User: The target is a RimJ/RimL family protein N-acetyltransferase from Deinococcus.

Target sequence: MRPAGGWDPNPPLQTARLRLEPQRAGHAGAMQAVLADPRVHAFLPSSPPDVEALRERFARLESRRSPDGREGWLNWVVFPRLDGPALGTVQATVRPVAAEADLAYVFAPHAWGQGYGTEAVGALLSFLAGRWGVREAVAQVDTRNHASIRLLTRLGFRQTGFTPHADTFRGEGSDEFTFRLLLAAPRADGQAFR

Starting nanobody, numbered sequentially along the chain: QVQLVESGGGLVQAGGSLRLSCAASGSIFSSSNMGWYRQAPGKQRELVAAINSEGITYYADSVKGRFTISRDNAKNTVYLQMNSLKPGDTAVYYCNLRYYDYPALNQYWGQGTQVTVSS

Modelled complex:
């Protein structure tokens, strides 16, 4: 049994330029603004959402776990450390028994090309390896999404799979690469890991 | 959580037919994209057929015209009708569920069912 208040599965995270706030219902407006631009959906089967639908979904995700409790469902909204609009979101679906996490992320067009995605996902990976004991991270990306492929490559992911026509949306097929990264095991003594 | 259970595999003579079924637990089936993948020993897992939540289908070239994917949302079940089977179709067949719940794409896999096509 875990002590009350002793372990936060989805805590605030911080980097040199970013703060990652645990996603909550109150972020719906900020994230609707990010998702309103159709360019963020170019390689996803999604469209700009209704803000009330986002608020309801974010409220449900505040539990930070799947309904059966077996997965961690972790979500952050990414902001600059100084004042500014939301830059995007990063997410992990953690399967602790398998020591695996699936990653997802979306960034606003005004945040592209500045290394923010690499910085935010890097912080997420360090957190997952340390606090969740994740040993392997997985991401799937449309083969045309070169920015995402570069982000994953910079973080040390390797392509381990290819799925032609993994999805169909807006009248087009989507081919996908699967990328994987092995993460260092956490040290038993609580020292730095790698 | 979604649990996927495949059935309908087995041994069949070349030229024969099999129908695979995959039953999904949980409430997200009707909004999910479903797929069948296969993996032969020593090979990478490959997509065979897919059907999205709107009923739009895709087939790998190697099975097009021989295999038909379909879904029954009332039964939370996806099917793969496999006709004119060839020895090269021998593989473990896996059911896949893809569910896009912004911002995540979630995937679930069944444990697989063996299809063996004898020459």
């Amino acid at each position: 049994m875990r002590p009350a208040g002793g372990w936060d599965p989805n805590p605030p995270l911080q980097t040199a330029r970013l703060r990652l706030e645990p996603q909550r219902a109150g972020h719906a407006g900020a994230m609707q603004a990010v998702l309103a631009d159709p360019r963020v959906h170019a390689f996803l089967p999604s469209s700009p959402p209704d803000v009330e639908a986002l608020r309801e979904r974010f409220a449900r995700l505040e539990s930070r776990r799947s309904p059966d409790g077996r997965e961690g469902w972790l979500n952050w909204v990414v902001f600059p450390r100084l004042d500014g609009p939301a830059l995007g979101t990063v997410q992990a679906t953690v399967r602790p028994v398998a020591a695996e996490a699936d990653l997802a992320y979306v960034f606003a067009p005004h945040a592209w090309g500045q290394g923010y995605g690499t910085e935010a996902v890097g912080a997420l990976l360090s957190f997952l390896a340390g606090r969740w004991g994740v040993r392997e991270a997985v991401a799937q990306v449309d083969t045309r999404n070169h920015a995402s492929i570069r982000l994953l490559t910079r973080l040390g992911f390797r392509q381990t799979g290819f799925t032609p026509h993994a999805d169909t949306f807006r009248g087009e097929g989507s081919d996908e690469f699967t990328f994987r990264l092995l993460l260092a095991a956490p040290r038993a003594d609580g020292q730095a890991f790698r | 959580q979604v649990q996927l259970v495949e059935s309908g595999g087995g041994l069949v003579q070349a030229g024969g037919s099999l129908r695979l079924s995959c039953a999904a637990s949980g409430s997200i089936f009707s909004s999910s994209n479903m797929g069948w993948y296969r993996q032969a020993p020593g090979k990478q897992r490959e997509l065979v057929a897919a059907i999205n939540s709107e009923g739009i289908t895709y087939y790998a070239d190697s099975v097009k015209g021989r295999f038909t994917i379909s879904r029954d949302n009332a039964k939370n079940t996806v099917y793969l009708q496999m006709n004119s089977l060839k020895p090269g179709d021998t593989a473990v067949y896996y059911c896949n569920l893809r569910y896009y719940d912004y911002p995540a794409l979630n995937q679930y896999w069944g444990q697989g069912t063996q299809v063996t096509v004898s020459s």

Reply: Every structure and outcome here is a computed prediction, not a laboratory measurement.

User: The first trial changes binder proline 103, in CDR3, to tyrosine. What happens?

Reply: The calculation strongly favors it, and this becomes the parent sequence. Pro103 rested against target Gln91, whereas Tyr103 reaches Thr89 and Val106 on the target's strands and hydrogen-bonds to Thr89. Binder Arg98 also gains a salt bridge to target Asp167, while binder Tyr100 loses target Ser46, so the benefit may come from both the larger ring and a resettled loop.

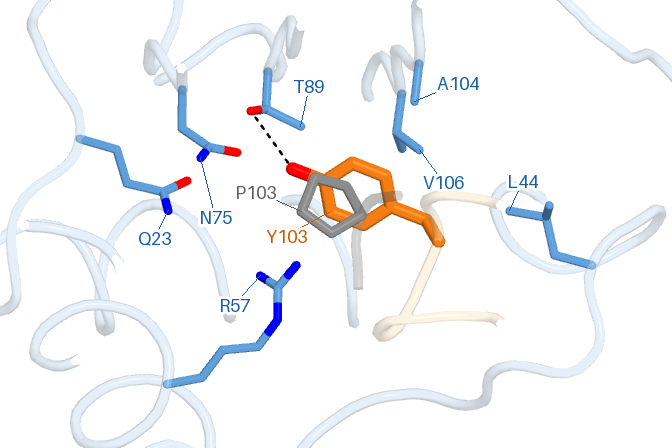
Proline 103 to tyrosine near target Thr89 and Val106, with the old side chain gray, the new one orange and target residues blue. Only one of the repeated predictions is pictured each time, with dashes for its possible hydrogen bonds; a bond that most other predictions lack is treated as absent in the text.

User: What about asparagine 33 to tyrosine, in CDR1?

Reply: It scores above the parent sequence and is carried forward. Asn33 made a hydrogen bond to target Asp167. Tyr33 lies along target Ala166, Asp167 and Thr168, bonding to Thr168 and the His165 backbone. The ring probably helps by covering more surface while its hydroxyl preserves hydrogen bonding.

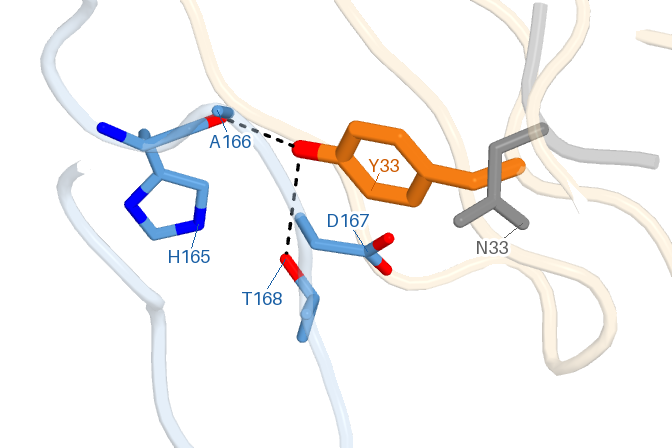
Asparagine 33 to tyrosine beside target His165 through Thr168.

User: And aspartate 101 to serine, in CDR3?

Reply: That is heavily disfavored, so Asp101 stays. Its carboxylate forms a salt bridge with Arg57 on a target helix. With short, neutral serine, the prediction finds no reliable binding arrangement, suggesting that this charge pair anchors the loop.

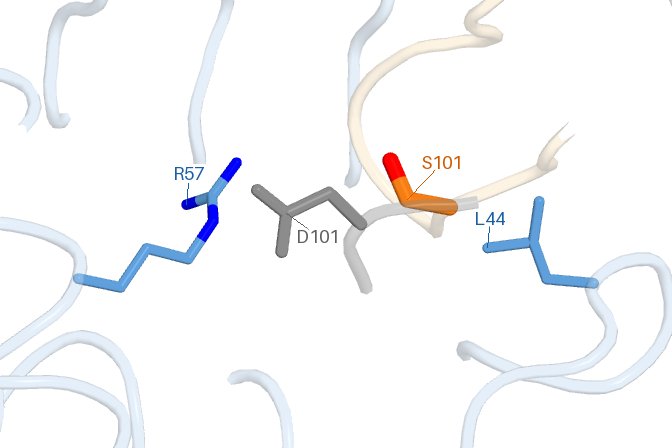
Aspartate 101 to serine, overlaid on the earlier pose near target Leu44 and Arg57.

User: How does tyrosine 58 to glutamate, in CDR2, fare?

Reply: It scores far below the parent sequence. Tyr58 lies against target His165, but Glu58 finds no consistent partner, and the nanobody docks differently. A flexible, charged side chain seems a poor substitute for the ring's flat surface.

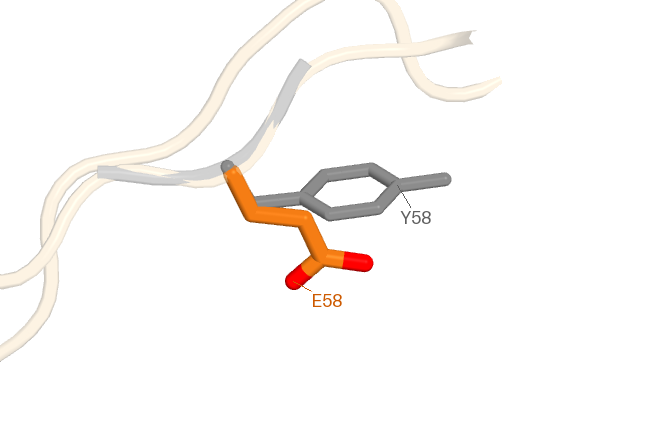
Tyrosine 58 to glutamate, with the old binder overlaid on the new pose and no target residue close enough to draw.

User: What if arginine 98, in CDR3, changes to threonine?

Reply: The calculation strongly disfavors it. Arg98 forms salt bridges with target Asp167 and Glu176 and a hydrogen bond to the Ala166 backbone. Threonine has neither the reach nor the charge for that network, which likely explains why no dependable pose emerges.

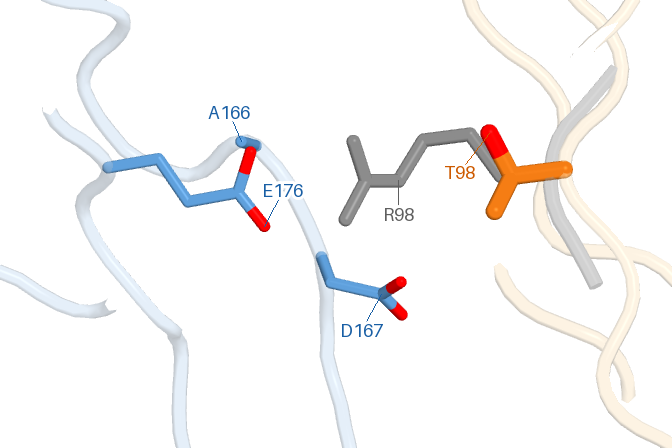
Arginine 98 to threonine, overlaid on the earlier pose near target Ala166, Asp167 and Glu176.

User: The next trial combines tyrosine 33 to arginine, asparagine 52 to serine in CDR2, and tyrosine 58 to valine. What is the result?

Reply: Together they score far below the parent sequence, and none is kept. Arg33 makes a salt bridge with target Asp167 but gives up tyrosine's hydrogen bonds to His165 and Thr168. Ser52 loses asparagine's contact with target Thr168, and Val58 only grazes His165 and Thr168. The new charge pair apparently cannot offset the thinner coverage, though no single change can be blamed.

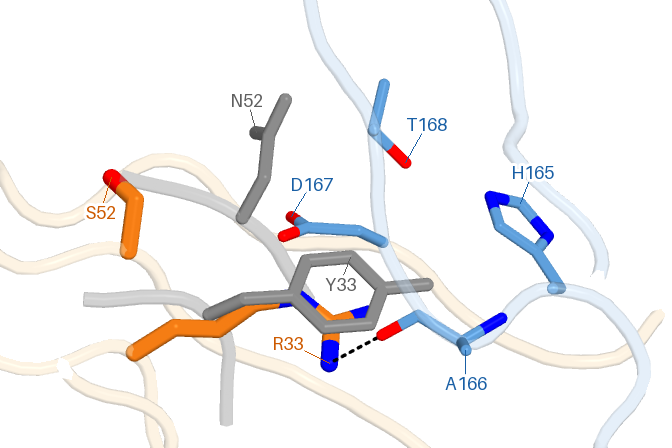
Tyrosine 33 to arginine and asparagine 52 to serine beside target His165 through Thr168.

User: What does tyrosine 102 to histidine do in CDR3?

Reply: It is disfavored. His102 keeps tyrosine's contacts with target Pro49, Leu54 and Arg57 and adds a hydrogen bond to Arg57, while binder Gln107 loses its bond to target Gln140. The local contacts don't explain the drop, although a smaller, more polar ring may suit the proline and leucine less well.

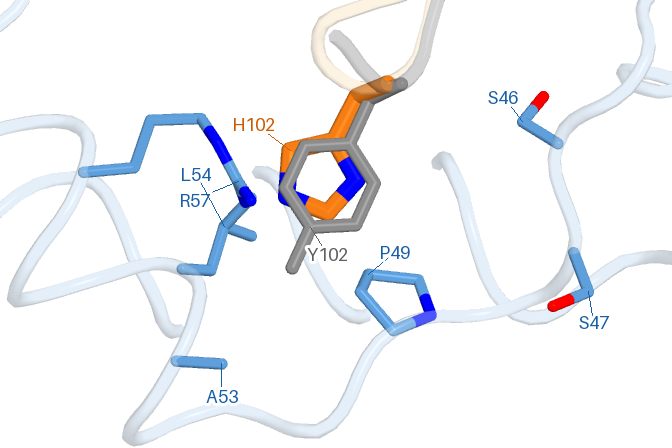
Tyrosine 102 to histidine near target Pro49, Leu54 and Arg57.

User: And tyrosine 58 to aspartate?

Reply: This falls far below the parent sequence. With the ring against target His165 gone, the model cannot place the nanobody with confidence. Both acidic replacements fare badly, which points to a need for the ring, a dislike of negative charge here, or both.

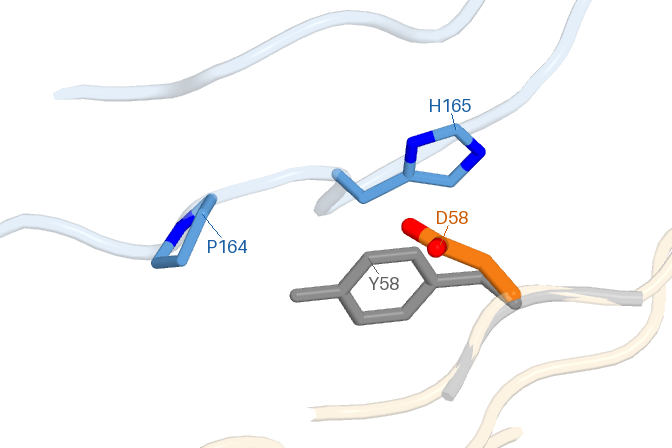
Tyrosine 58 to aspartate, overlaid on the earlier pose near target Pro164 and His165.

User: How about tyrosine 33 to tryptophan?

Reply: The calculation disfavors it by a wide margin. Trp33 touches target Thr163 and Ala166 and bonds to the backbone of Pro164 and His165, but leaves Asp167 and Thr168. Binder Arg98 loses its hold on target Ala166, and binder Tyr37 loses target Thr163. Despite some new contacts nearby, the bulkier ring seems to unsettle its neighbors.

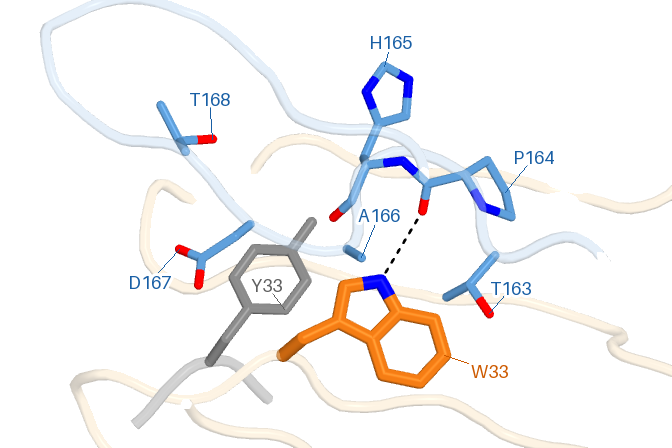
Tyrosine 33 to tryptophan along target Thr163 through Thr168.

User: What comes of tyrosine 102 to serine?

Reply: It scores below the parent sequence, so Tyr102 stays. Serine merely brushes target Ser46, Leu54 and Arg57 and loses Pro49, while binder Tyr103 shifts its hydrogen bond from target Thr89 to Gln23. Like histidine, serine probably offers this patch too little nonpolar surface.

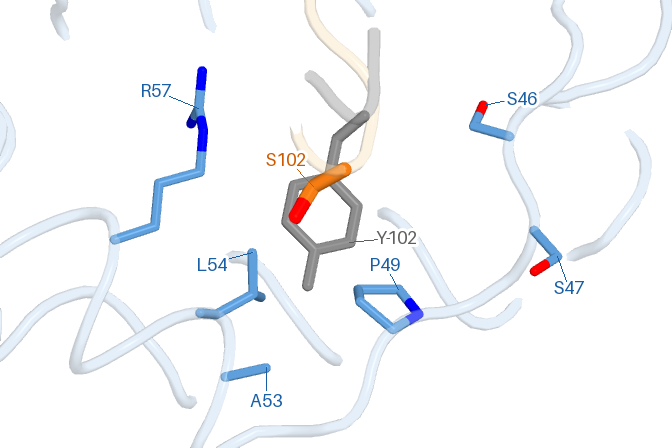
Tyrosine 102 to serine near target Ser46, Pro49, Leu54 and Arg57.

User: Now take tyrosine 58 to asparagine, arginine 98 to lysine, and leucine 105 to serine in CDR3. How do they do?

Reply: The set is strongly disfavored and is not kept. Asn58 loses target His165. Lys98 retains the salt bridge to target Glu176 but not arginine's links to Ala166 and Asp167. Ser105 bonds to target Glu176, where leucine only skimmed Gln140. The pose shifts, and binder Tyr33 loses part of its grip. Lysine's single amino group may be unable to span arginine's partners, but this trial doesn't isolate that.

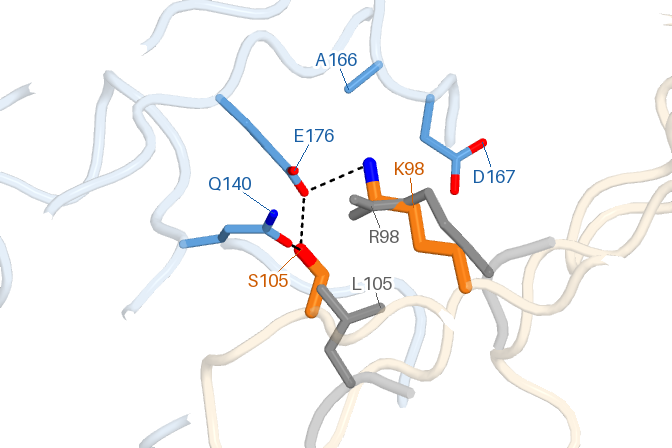
Arginine 98 to lysine and leucine 105 to serine near target Gln140, Ala166, Asp167 and Glu176.

User: What about asparagine 52 to alanine, tyrosine 102 to methionine, and alanine 104 to glutamate in CDR3?

Reply: The set is favored and becomes the parent sequence. Ala52 has only a faint contact with target Thr168. Met102 keeps target Pro49, Leu54 and Arg57 and adds Ala53, plausibly because a flexible, nonpolar chain fits along that helix. Glu104 presses against target Arg57 and Gln91, which alanine hardly reached, and forms a salt bridge with Arg57. Elsewhere, binder Tyr100 gains target Phe169, and binder Tyr103 leaves target Thr89 and Val106. This trial alone cannot assign the credit.

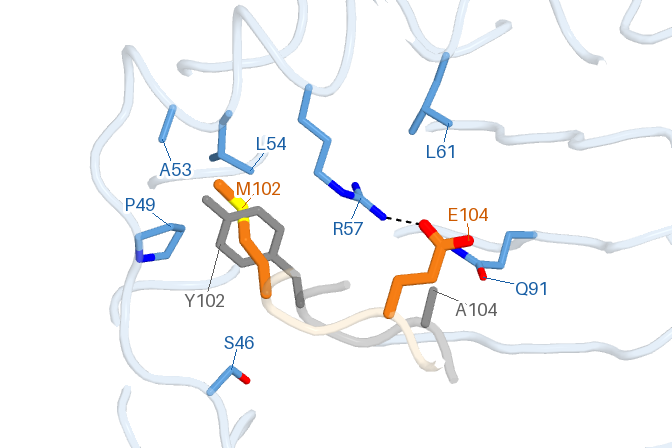
Tyrosine 102 to methionine and alanine 104 to glutamate near target Pro49, Ala53, Leu54, Arg57 and Gln91.

User: What if glutamate 104 goes back to alanine?

Reply: It scores about level with the parent sequence, which keeps Glu104. Alanine loses the salt bridge and scarcely reaches target Arg57 or Gln91, at no evident cost, perhaps because binder Asp101 already pairs with Arg57. The previous gain therefore likely comes from Met102, Ala52 or both.

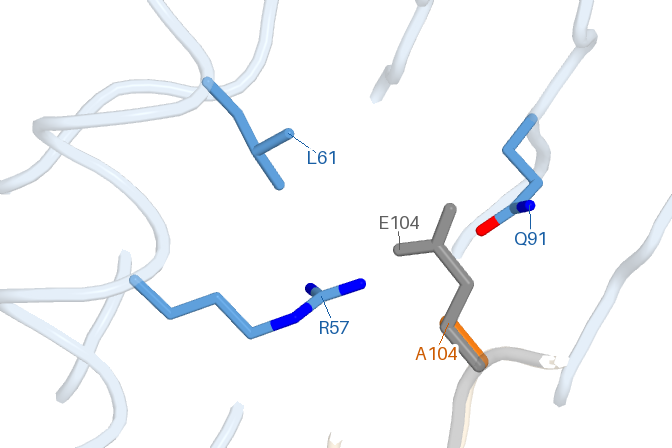
Glutamate 104 to alanine near target Arg57, Leu61 and Gln91.

User: How do tyrosine 33 to asparagine, tyrosine 58 to lysine, and tyrosine 103 to phenylalanine fare together?

Reply: They score far below the parent sequence. Asn33 keeps only a hydrogen bond to target Asp167, and Lys58 touches target His165 but loses Pro164. In the parent sequence, Tyr103 sits against target Leu35 and bonds to Arg57. Phe103 contacts Leu35, Thr89 and Val106 but has no hydroxyl for that bond. Asparagine was already less favored at 33, though the other changes may also contribute.

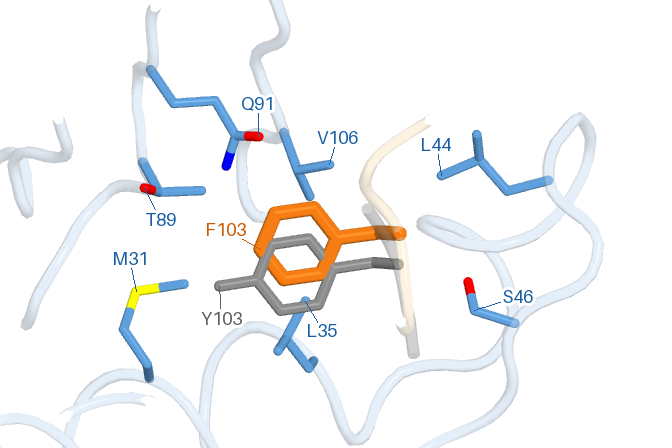
Tyrosine 103 to phenylalanine near target Leu35, Thr89 and Val106.

User: And arginine 98 to tryptophan?

Reply: It is strongly disfavored. Arginine's links to target Ala166, Asp167 and Glu176 give way to no trustworthy pose at all. Neither small threonine nor large tryptophan substitutes, so this acidic site appears to need positive charge with reach.

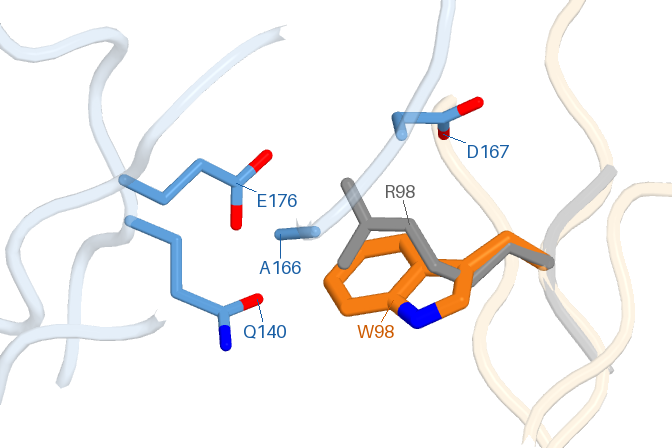
Arginine 98 to tryptophan, overlaid on the earlier pose near target Gln140, Ala166, Asp167 and Glu176.

User: Which design comes out best overall?

Reply: The one carrying Tyr33, Ala52, Met102, Tyr103 and Glu104. It scores far above the start, with a confidently predicted interface.

Its sequence is: QVQLVESGGGLVQAGGSLRLSCAASGSIFSSSYMGWYRQAPGKQRELVAAIASEGITYYADSVKGRFTISRDNAKNTVYLQMNSLKPGDTAVYYCNLRYYDMYELNQYWGQGTQVTVSS

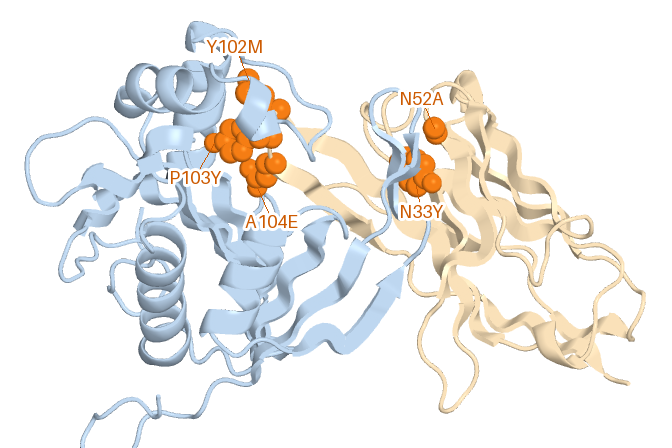
The final complex, with the target pale blue, the binder pale orange and side chains that differ from the start as orange spheres.

User: What does this target want from a binder?

Reply: The predictions favor two charged anchors: binder Arg98 against target Asp167 and Glu176, and binder Asp101 against target Arg57. They also favor tyrosines at binder positions 33 and 58, covering the target from Pro164 to Thr168.

In CDR3, tyrosine is preferred to proline at 103. Position 102 seems to suit a sizable, largely nonpolar side chain, such as methionine or tyrosine, against target Pro49 and Leu54. Position 104 accepts glutamate or alanine.

The calculations argue against neutral replacements for either anchor, acidic residues at 58, tryptophan at 33, and histidine or serine at 102. An extra salt bridge or hydrogen bond does not by itself improve predicted binding.